Designing a nanobody against a Turicimonas RNA 2',3'-cyclic phosphodiesterase

This site poses a problem of mixed chemistry: nonpolar side chains lie among glutamates, lysines and an arginine, so a binder must cover oily surface without stranding nearby charges away from water. The surface is formed by helix and loops of an RNA 2',3'-cyclic phosphodiesterase from Turicimonas, possibly one domain of the protein. All structures here are computed, and every binding effect is a prediction, not a measurement.

Target sequence: MESQPSNIMPSIRTFIAIPCPIEVQERLAKFGEEITEVNPKARLISPFNYHITLAYIGETDTTRVNEIKDLLSFKWEAESFWEINRLGAFSTHKIVYAAGPFSPAIEALGEKVRRLLRQNGFSFDDKPLRPHISLARKASVAPEISFEPIYMSIEKPELFQSGIKINNKLTYIKL

Starting nanobody (VHH): EVQLVESGGGVVQPGGSLRLSCVASRITVSDSYMAWYRQTPGNQRDWLATISTDGRLYYADSVKGRFTVSRDNAKNTVYLQMNSLRPEDTALYYCRDFFNSYWGQGTLVTVSS

Folding the sequences together gives this model.
């Protein structure tokens, strides 16, 4: 049953991501000062918004949100960690991020989520997965610092709503 | 209930070859993200190789060029071909199904003269 009067149906912007645990948020947030020193106009991302995006769905029919959540109810054991060991920059998009080496767990979760979406008729931005945690916008230069690696538990992905402000702060809402 | 059964382990001399098999039941290996790991006593399991659902292959640097992962969909089996084996390859080798979060029981490979 495919209908074209989508102008009538309410929609929200959504994405699927691995949430960042609180202890990792606190460690990553400490890079804010170094980022601002080399990027004076940087807009730091609030630590409660840190995540690893697996699939950006974008405009989502609100009547299908529970269907997506059901797709994410699969069994997942958080048995591995991501070794976050570098800061990088997407200079053209002006994003400074944290990342680590190839993780078979993150790659597998991305593939699983994207297959589930595709098989169930959901569109998403199908660009190759580049796992990262965005730390700042309006920032083109990654600070050159060494730090002890931060080990992030690779938790089961969740569905988030984007484009929401709470107390005048952009906030990603777990649905 | 998913089951993964590894076989093909054994004793081999340095420079030798072995092929490990991982036979799956209650899942289709081409519909999952399948991987090989190994473990030595007192250490964590080390990732070695992965084959994705669409057949893309990934390898850890320590085994790249010597090990090859593949699968046979008709036999629902994932393989690890190990060439140019070294004493440091001695370990318990595990198959893993990422999509369903299962591990096999392991098969022992011993490389010694």
């Amino acid at each position: 049953m495919e209908s074209q009067p989508s102008n009538i149906m309410p929609s929200i912007r959504t994405f699927i991501a691995i949430p960042c645990p609180i202890e990792v948020q606190e460690r990553l947030a400490k890079f804010g000062e170094e980022i601002t020193e080399v990027n004076p106009k940087a807009r730091l991302i609030s630590p409660f918004n840190y995540h690893i995006t697996l699939a950006y769905i974008g405009e989502t029919d609100t009547t299908r949100v529970n269907e997506i959540k059901d797709l994410l109810s699969f069994k997942w054991e958080a048995e591995s960690f991501w070794e976050i060991n570098r800061l990088g920059a997407f200079s053209t998009h002006k994003i400074v991020y944290a990342a680590g080496p190839f993780s078979p767990a993150i790659e597998a979760l991305g593939e699983k989520v994207r297959r589930l979406l595709r098989q169930n008729g959901f569109s998403f931005d199908d660009k190759p997965l580049r796992p990262h945690i965005s730390l700042a916008r309006k920032a083109s230069v990654a600070p050159e610092i060494s730090f002890e690696p931060i080990y992030m538990s690779i938790e089961k992905p969740e569905l988030f709503q984007s484009g929401i402000k709470i107390n005048n702060k952009l906030t990603y809402i777990k649905l | 209930e998913v089951q993964l059964v590894e076989s093909g382990g054994g004793v081999v001399q340095p420079g030798g070859s072995l092929r490990l098999s991982c036979v799956a039941s209650r899942i289709t290996v081409s519909d999952s993200y399948m991987a090989w790991y190994r473990q030595t006593p007192g250490n964590q399991r080390d990732w070695l190789a992965t084959i994705s659902t669409d057949g893309r292959l990934y390898y850890a640097d320590s085994v790249k060029g010597r090990f090859t992962v593949s699968r046979d969909n008709a036999k629902n089996t994932v393989y690890l071909q190990m060439n140019s084996l070294r004493p440091e390859d001695t370990a318990l080798y595990y198959c893993r199904d990422f999509f369903n979060s299962y591990w096999g029981q392991g098969t022992l490979v011993t490389v010694s003269s």

Numbering runs sequentially along each chain, without an antibody scheme. Mutations are always in the binder. Each variant is built on and compared with the template, the best design so far.

Initially, the binder's Tyr33, Thr53, Phe98 and Phe99 rest on the target helix spanning Pro104 to Arg115, while binder Trp47 and Tyr58 lie against target Phe102. Binder Asp31 pairs with target Arg115, and binder Arg96 and Trp103 engage target Glu79.

1. Q: Is predicted binding impaired by p.Asp54Lys, p.Phe99Met and p.Asn100Lys together? A: Yes, severely. In the template, Asp54 in CDR2 sits near the like charge of target Glu111. In CDR3, Phe99 lies across target Ala108, Glu111, Lys112 and Arg115, and Asn100 grazes target Lys75. The variant has no reliable pose. Losing the ring or placing lysine near Lys75 might outweigh any charge relief, but the effects cannot be separated.

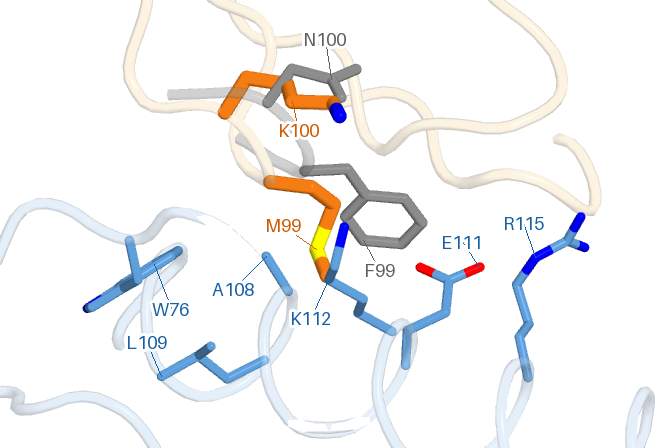
Mutations p.Phe99Met and p.Asn100Lys, laid onto the template's pose near target Ala108, Glu111, Lys112 and Arg115, with old side chains gray, new ones orange and target residues blue. Here and below, any dashes link polar atoms that lie close in one sampled model; the discussion ignores those that don't recur across predictions.

2. Q: What do p.Tyr33Met and p.Phe99Tyr do to the modelled interaction? A: They loosen it greatly. Tyr33 in CDR1 normally covers target Glu107, Ala108 and Glu111, next to Phe99. One ring becomes a flexible chain and the other gains a hydroxyl. Either could disturb the fit on the helix, but no dependable placement emerges to show which.

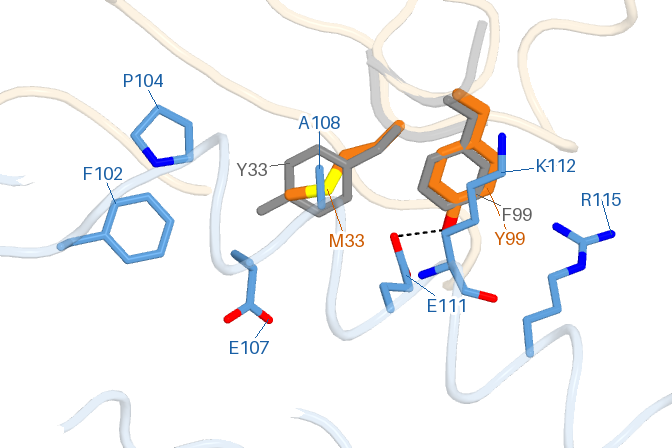
Mutations p.Phe99Tyr and p.Tyr33Met near target Glu107, Ala108, Glu111 and Lys112.

3. Q: In the model, do p.Ser52Trp, p.Phe98Met and p.Tyr102Met tighten or loosen the complex? A: They loosen it. Met98 keeps Phe98's contacts with target Pro104, Ala105 and Ala108 but misses Trp76. Trp52 only skims the target, as serine does, and Met102 loses a faint touch on target Lys75. Binder Asp31 trades its salt bridge to target Arg115 for a backbone hydrogen bond, and binder Tyr33 and Thr53 lose contacts with target Glu111, suggesting a wider disturbance.

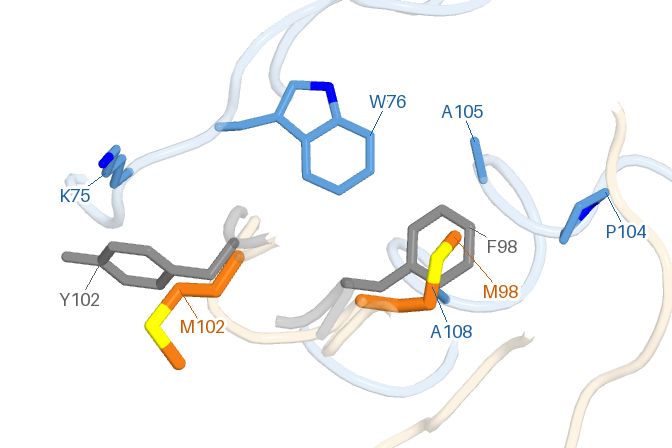
Mutations p.Phe98Met and p.Tyr102Met near target Lys75, Trp76, Pro104 and Ala108.

4. Q: Is the p.Thr53Ile variant predicted to improve on the template? A: No, it is a large step backward. Thr53 in CDR2 hydrogen-bonds to target Glu111 through both backbone and side chain, and also leans on target Arg115. With isoleucine, the model cannot settle on a pose. Replacing a hydroxyl with extra hydrocarbon probably crowds the carboxylate and deprives it of a partner.

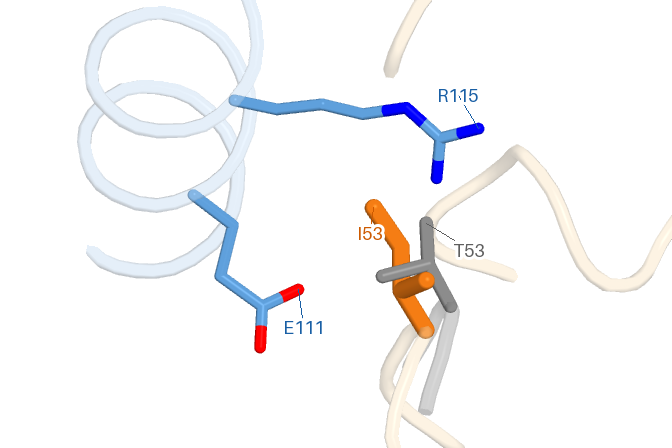
Mutation p.Thr53Ile beside target Glu111 and Arg115.

5. Q: What happens to predicted binding when the binder carries p.Ser52Arg? A: It deteriorates sharply. Ser52 in CDR2 only brushes target Glu111. Arginine could in principle pair with that acid, yet no trustworthy complex forms. The contacts do not explain this, though a long side chain may simply not fit.

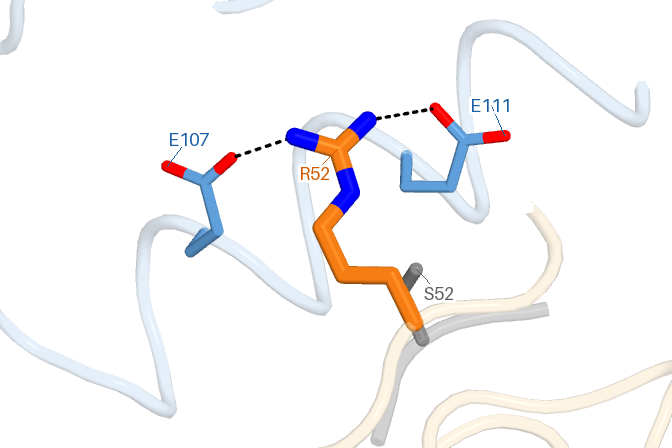
Mutation p.Ser52Arg near target Glu107 and Glu111.

6. Q: Can I order p.Arg96Thr, p.Phe99Leu and p.Ser101Glu together without expecting to lose binding? A: No, binding likely drops steeply. These CDR3 changes remove the salt bridge to target Glu79, take the ring off the helix, and put an acid where serine skims target Lys75, Trp76 and Glu77. Any could be costly, and the pose is too uncertain to tell.

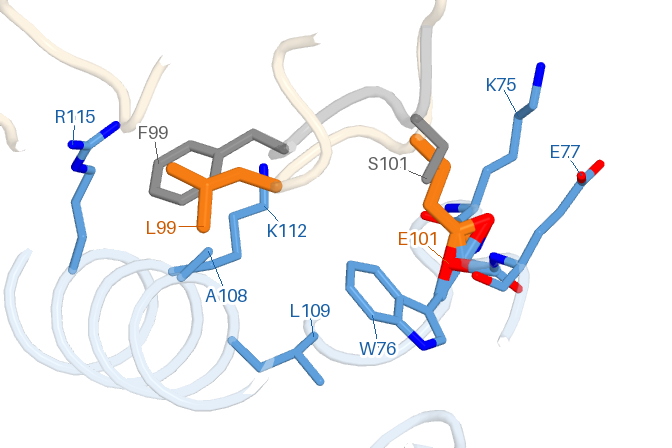
Mutations p.Phe99Leu and p.Ser101Glu near target Lys75, Glu77, Ala108 and Lys112.

7. Q: Is modelled binding impaired by p.Thr53Ser, p.Asp54Glu and p.Ser101Gly? A: Yes, it is impaired. Ser53 retains threonine's hydrogen bonding to target Glu111 but not its packing there or on target Arg115. Glu54 leaves a negative charge beside Glu111, and Gly101 gives up light contact with the target loop. Contact is apparently lost with no relief from repulsion.

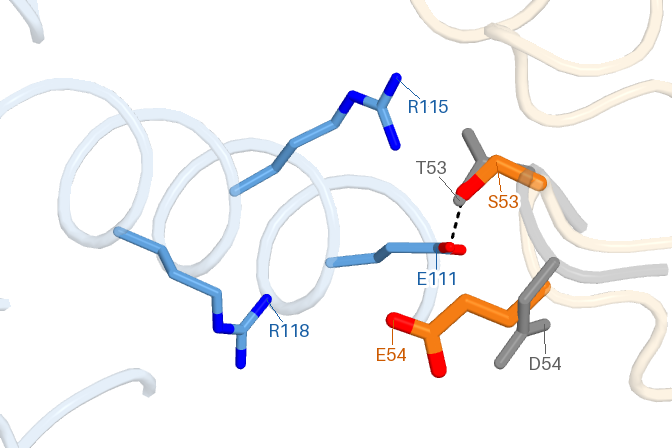
Mutations p.Thr53Ser and p.Asp54Glu near target Glu111, Arg115 and Arg118.

8. Q: What do p.Phe98Leu and p.Phe99Val do to the predicted interaction? A: They loosen it drastically, leaving no credible pose. The template's paired rings cover the target from Trp76 and Pro104 along to Arg115. Leucine and valine are hydrophobic too, but smaller and branched, so shape and area probably matter as well as oiliness.

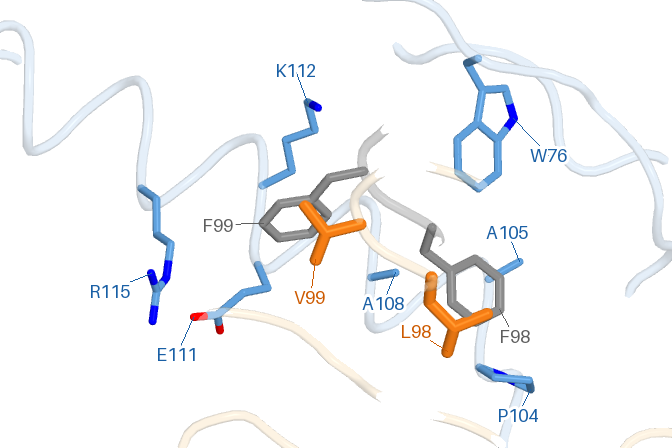
Mutations p.Phe99Val and p.Phe98Leu near target Trp76, Pro104, Ala108 and Lys112.

9. Q: In the model, do p.Ser52Thr, p.Phe98Tyr and p.Phe99Leu tighten or loosen the complex? A: They loosen it greatly, and its geometry becomes uncertain. Thr52 adds a methyl near target Glu111, Tyr98 brings a hydroxyl to the largely nonpolar patch around target Trp76 and Ala105, and Leu99 replaces a flat ring. Individually modest substitutions can evidently be disruptive in combination.

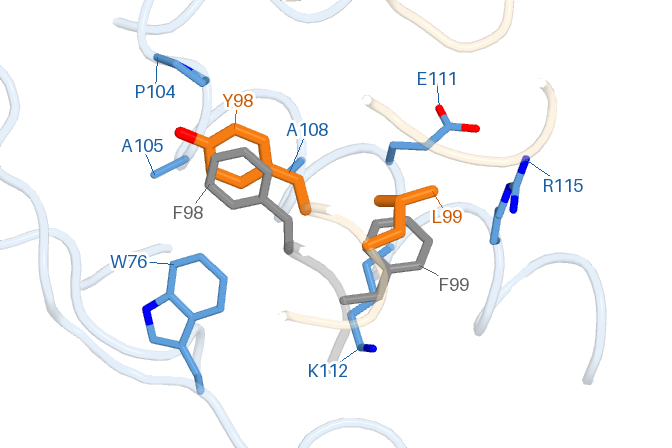
Mutations p.Phe99Leu and p.Phe98Tyr near target Trp76, Ala105, Ala108 and Lys112.

10. Q: Is a variant with p.Asp31Asn, p.Phe99Tyr and p.Ser101Ala predicted to improve on the template? A: No, it falls far behind and finds no convincing pose. Asn31 lacks the charge that pairs with target Arg115, and Ala101 removes a hydroxyl near target Lys75. Every replacement of Phe99 so far accompanies a large predicted loss, which implicates that ring, although it is never changed alone.

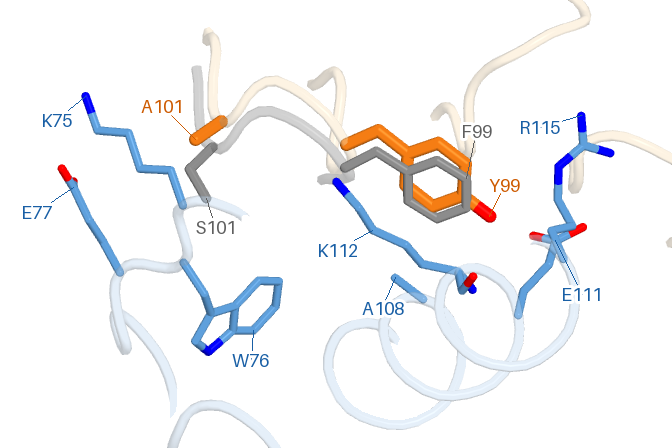
Mutations p.Phe99Tyr and p.Ser101Ala near target Lys75, Ala108, Glu111 and Lys112.

11. Q: What happens to predicted binding when the binder carries p.Tyr58Pro? A: It improves, and this variant becomes the template. Proline at this CDR2 position lies against target Phe102, as tyrosine does, while binder Tyr33 now also reaches target Pro104. Proline packs well on aromatic faces, and its compact ring may let the binder settle closer.

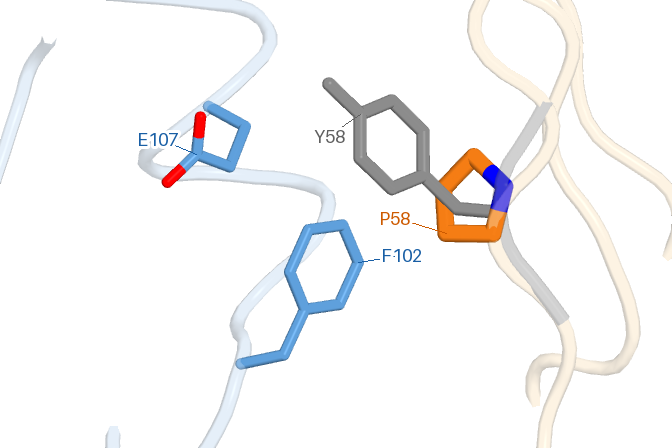
Mutation p.Tyr58Pro near target Phe102 and Glu107.

12. Q: Can I order p.Ser101Tyr without expecting to lose binding? A: No, binding likely drops. In the current template, Ser101 hydrogen-bonds to the backbone of target Lys75. Tyrosine instead lies against target Lys75, Glu77 and Glu79 and hydrogen-bonds to both acids. However, binder Tyr33 loses target Pro104, and binder Thr53 stops packing against target Glu111 and Arg115. The local gain seems to cost fit along the helix.

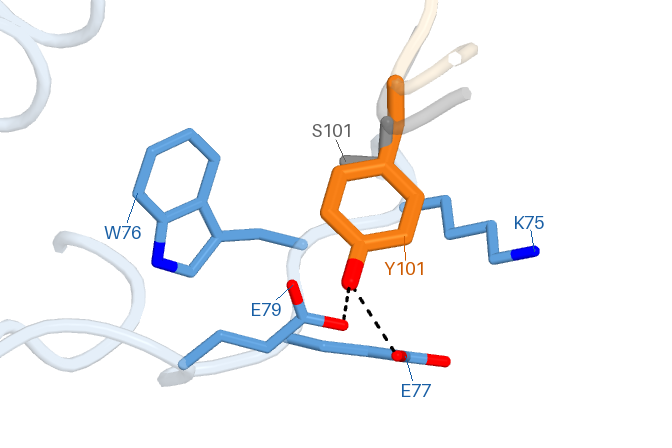
Mutation p.Ser101Tyr among target Lys75, Trp76, Glu77 and Glu79.

13. Q: Is predicted binding impaired by p.Tyr33Phe and p.Arg56Lys? A: No, it is enhanced, and both enter the template. Phe33 keeps tyrosine's contacts with target Pro104, Glu107 and Ala108 and adds Glu111. In CDR2, Arg56 forms salt bridges with target Glu107 and Glu111, whereas Lys56 makes no lasting contact. Better seating of the ring is the likelier source of the gain, though neither mutation is tested alone.

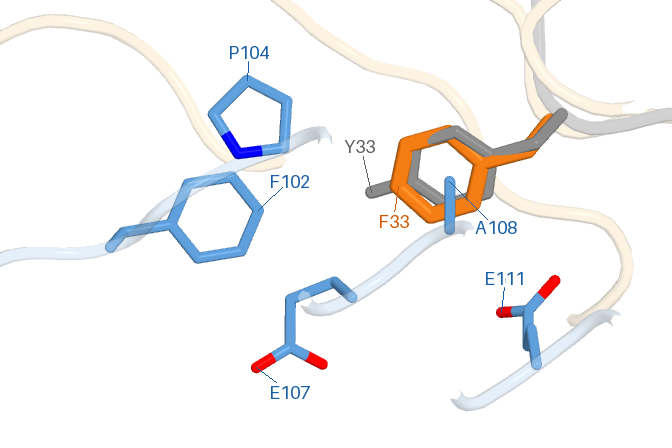
Mutation p.Tyr33Phe near target Pro104, Glu107, Ala108 and Glu111.

14. Q: What do p.Thr53Ser, p.Asp54Ile and p.Lys56Arg do to the modelled interaction? A: They tighten it, and all three carry forward. Ser53 preserves the hydrogen bonding to target Glu111, Ile54 replaces a repelling charge with packing on that residue, and Arg56 restores the bridges to target Glu107 and Glu111. Target Arg115 loses packing from binder residues 53 and 99 but gains it from binder Asp31. Variant 7 also has Ser53 but keeps an acid at 54, hinting that removing the charge helps, although other residues differ too.

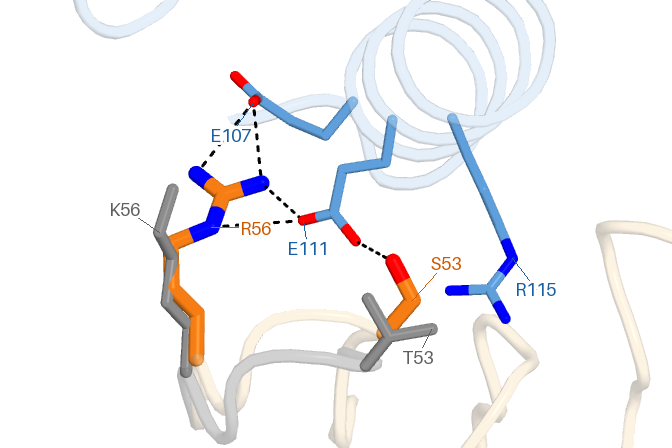
Mutations p.Thr53Ser and p.Lys56Arg near target Glu107, Glu111 and Arg115.

15. Q: In the model, do p.Phe33Lys and p.Ile54Trp tighten or loosen the complex? A: They loosen it severely, with no reliable placement. Lysine puts a charge where the ring covers target Pro104 and Ala108, and tryptophan adds bulk where isoleucine meets target Glu111. Burying that charge or crowding the glutamate could each account for the loss.

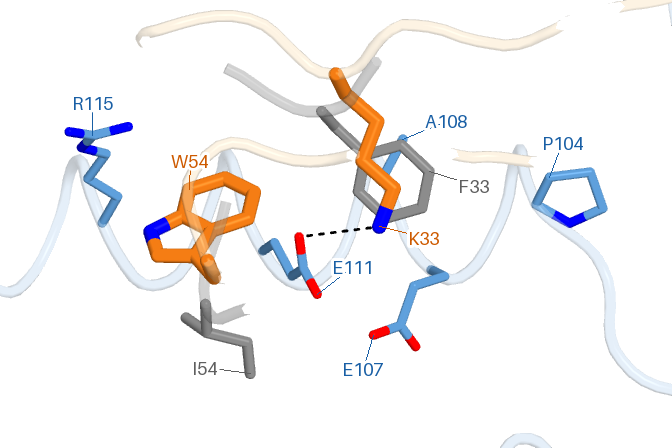
Mutations p.Phe33Lys and p.Ile54Trp near target Pro104, Glu107, Ala108 and Glu111.

16. Q: Is a variant with p.Ile54Val, p.Arg96Thr and p.Ser101Arg predicted to improve on the template? A: No, it is a major step backward. Val54 still touches target Glu111. Thr96 abandons target Glu79, and Arg101 takes over that salt bridge in place of serine's bond to target Lys75. Binder Phe99 moves from Glu111 toward target Phe74 and Trp76. Binder Ser53 gains a bond to target Arg115 but loses its backbone bond to Glu111, which Arg56 also releases. Reaching Glu79 from another position may pull the binder out of register.

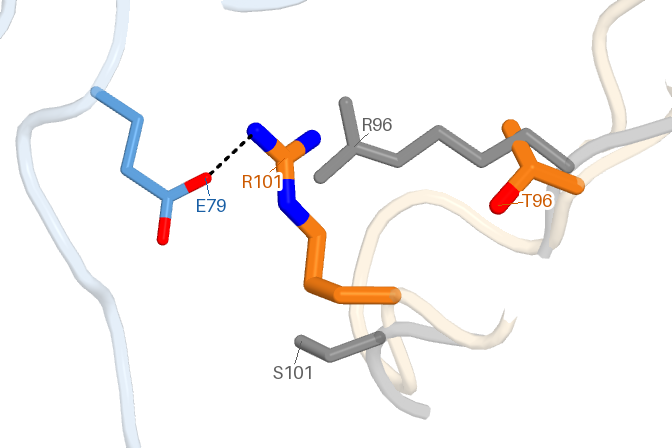
Mutations p.Ser101Arg and p.Arg96Thr beside target Glu79, with the old binder laid onto the new pose.

17. Q: What happens to predicted binding when the binder carries p.Ser53Gly? A: It deteriorates. Glycine keeps the backbone hydrogen bond to target Glu111 but has no hydroxyl to offer. Binder Arg56 also loses its bridge to Glu111, and binder Asp31 its packing on target Arg115. Together with variant 4, this suggests that a small hydroxyl side chain helps organize the region.

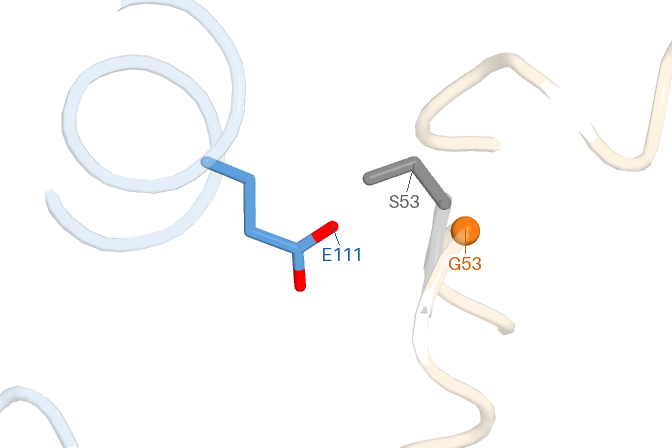
Mutation p.Ser53Gly beside target Glu111.

18. Q: Can I order p.Phe33Ser without expecting to lose binding? A: No, binding likely drops. The ring spans target Pro104, Glu107, Ala108 and Glu111, while serine merely grazes Ala108. The salt bridges from binder Arg56 to target Glu111 and from binder Arg96 to target Glu79 disappear, and binder Phe99 leaves Ala108. The ring therefore seems to steady the whole interface.

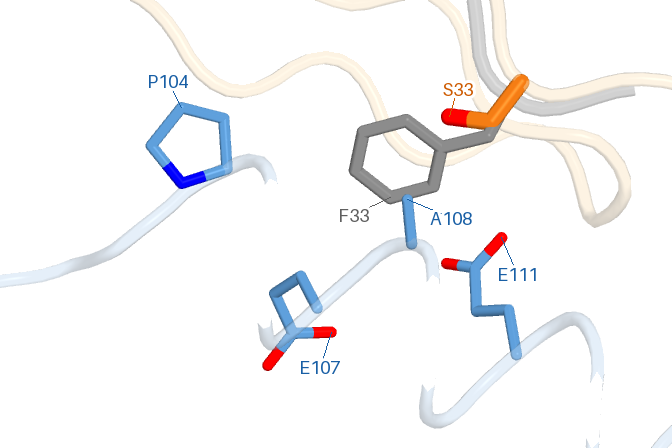
Mutation p.Phe33Ser near target Pro104, Glu107, Ala108 and Glu111.

The best design overall is variant 14, which has a confidently modelled interface and is predicted to bind far better than the start. It carries p.Tyr33Phe, p.Thr53Ser, p.Asp54Ile and p.Tyr58Pro, with the original arginine back at position 56.

Final sequence: EVQLVESGGGVVQPGGSLRLSCVASRITVSDSFMAWYRQTPGNQRDWLATISSIGRLPYADSVKGRFTVSRDNAKNTVYLQMNSLRPEDTALYYCRDFFNSYWGQGTLVTVSS

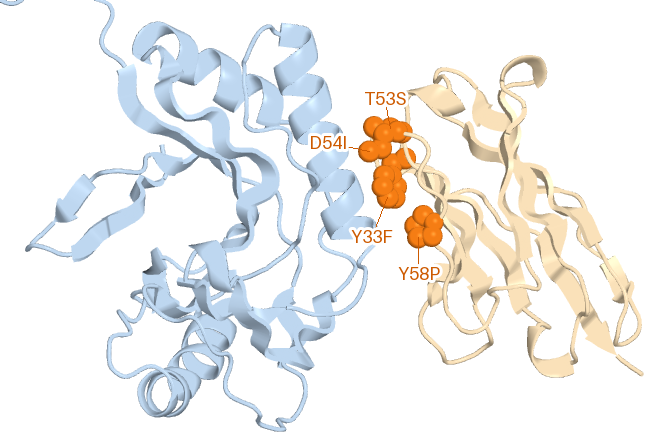
The final complex, with the target pale blue, the binder pale orange and side chains that differ from the start as orange spheres.

For this target, the predictions favor an aromatic core, with phenylalanines at binder positions 33, 98 and 99 gathered around target Ala108. The evidence is most direct at 33, since 98 and 99 change only in combinations. Alongside, binder Trp47 and a compact Pro58 cover target Phe102.

Target Glu111 is the polar hub. The models favor a small hydroxyl side chain at binder position 53, a medium nonpolar one at 54, and serine at 52, which also hydrogen-bonds to Glu111 in the final design. Binder Arg56 pairs with target Glu107 and Glu111, though variant 13 improves without it. At the edges, the preferred design pairs binder Asp31 with target Arg115, binder Arg96 and Trp103 with target Glu79, and binder Ser101 with the backbone of target Lys75.

The predictions argue against giving up the core rings, placing bulky residues at binder positions 52 or 101, removing the hydroxyl at 53, and probably keeping an acid at 54. They also disfavor new contacts at the rim that cost the binder its seat on the helix.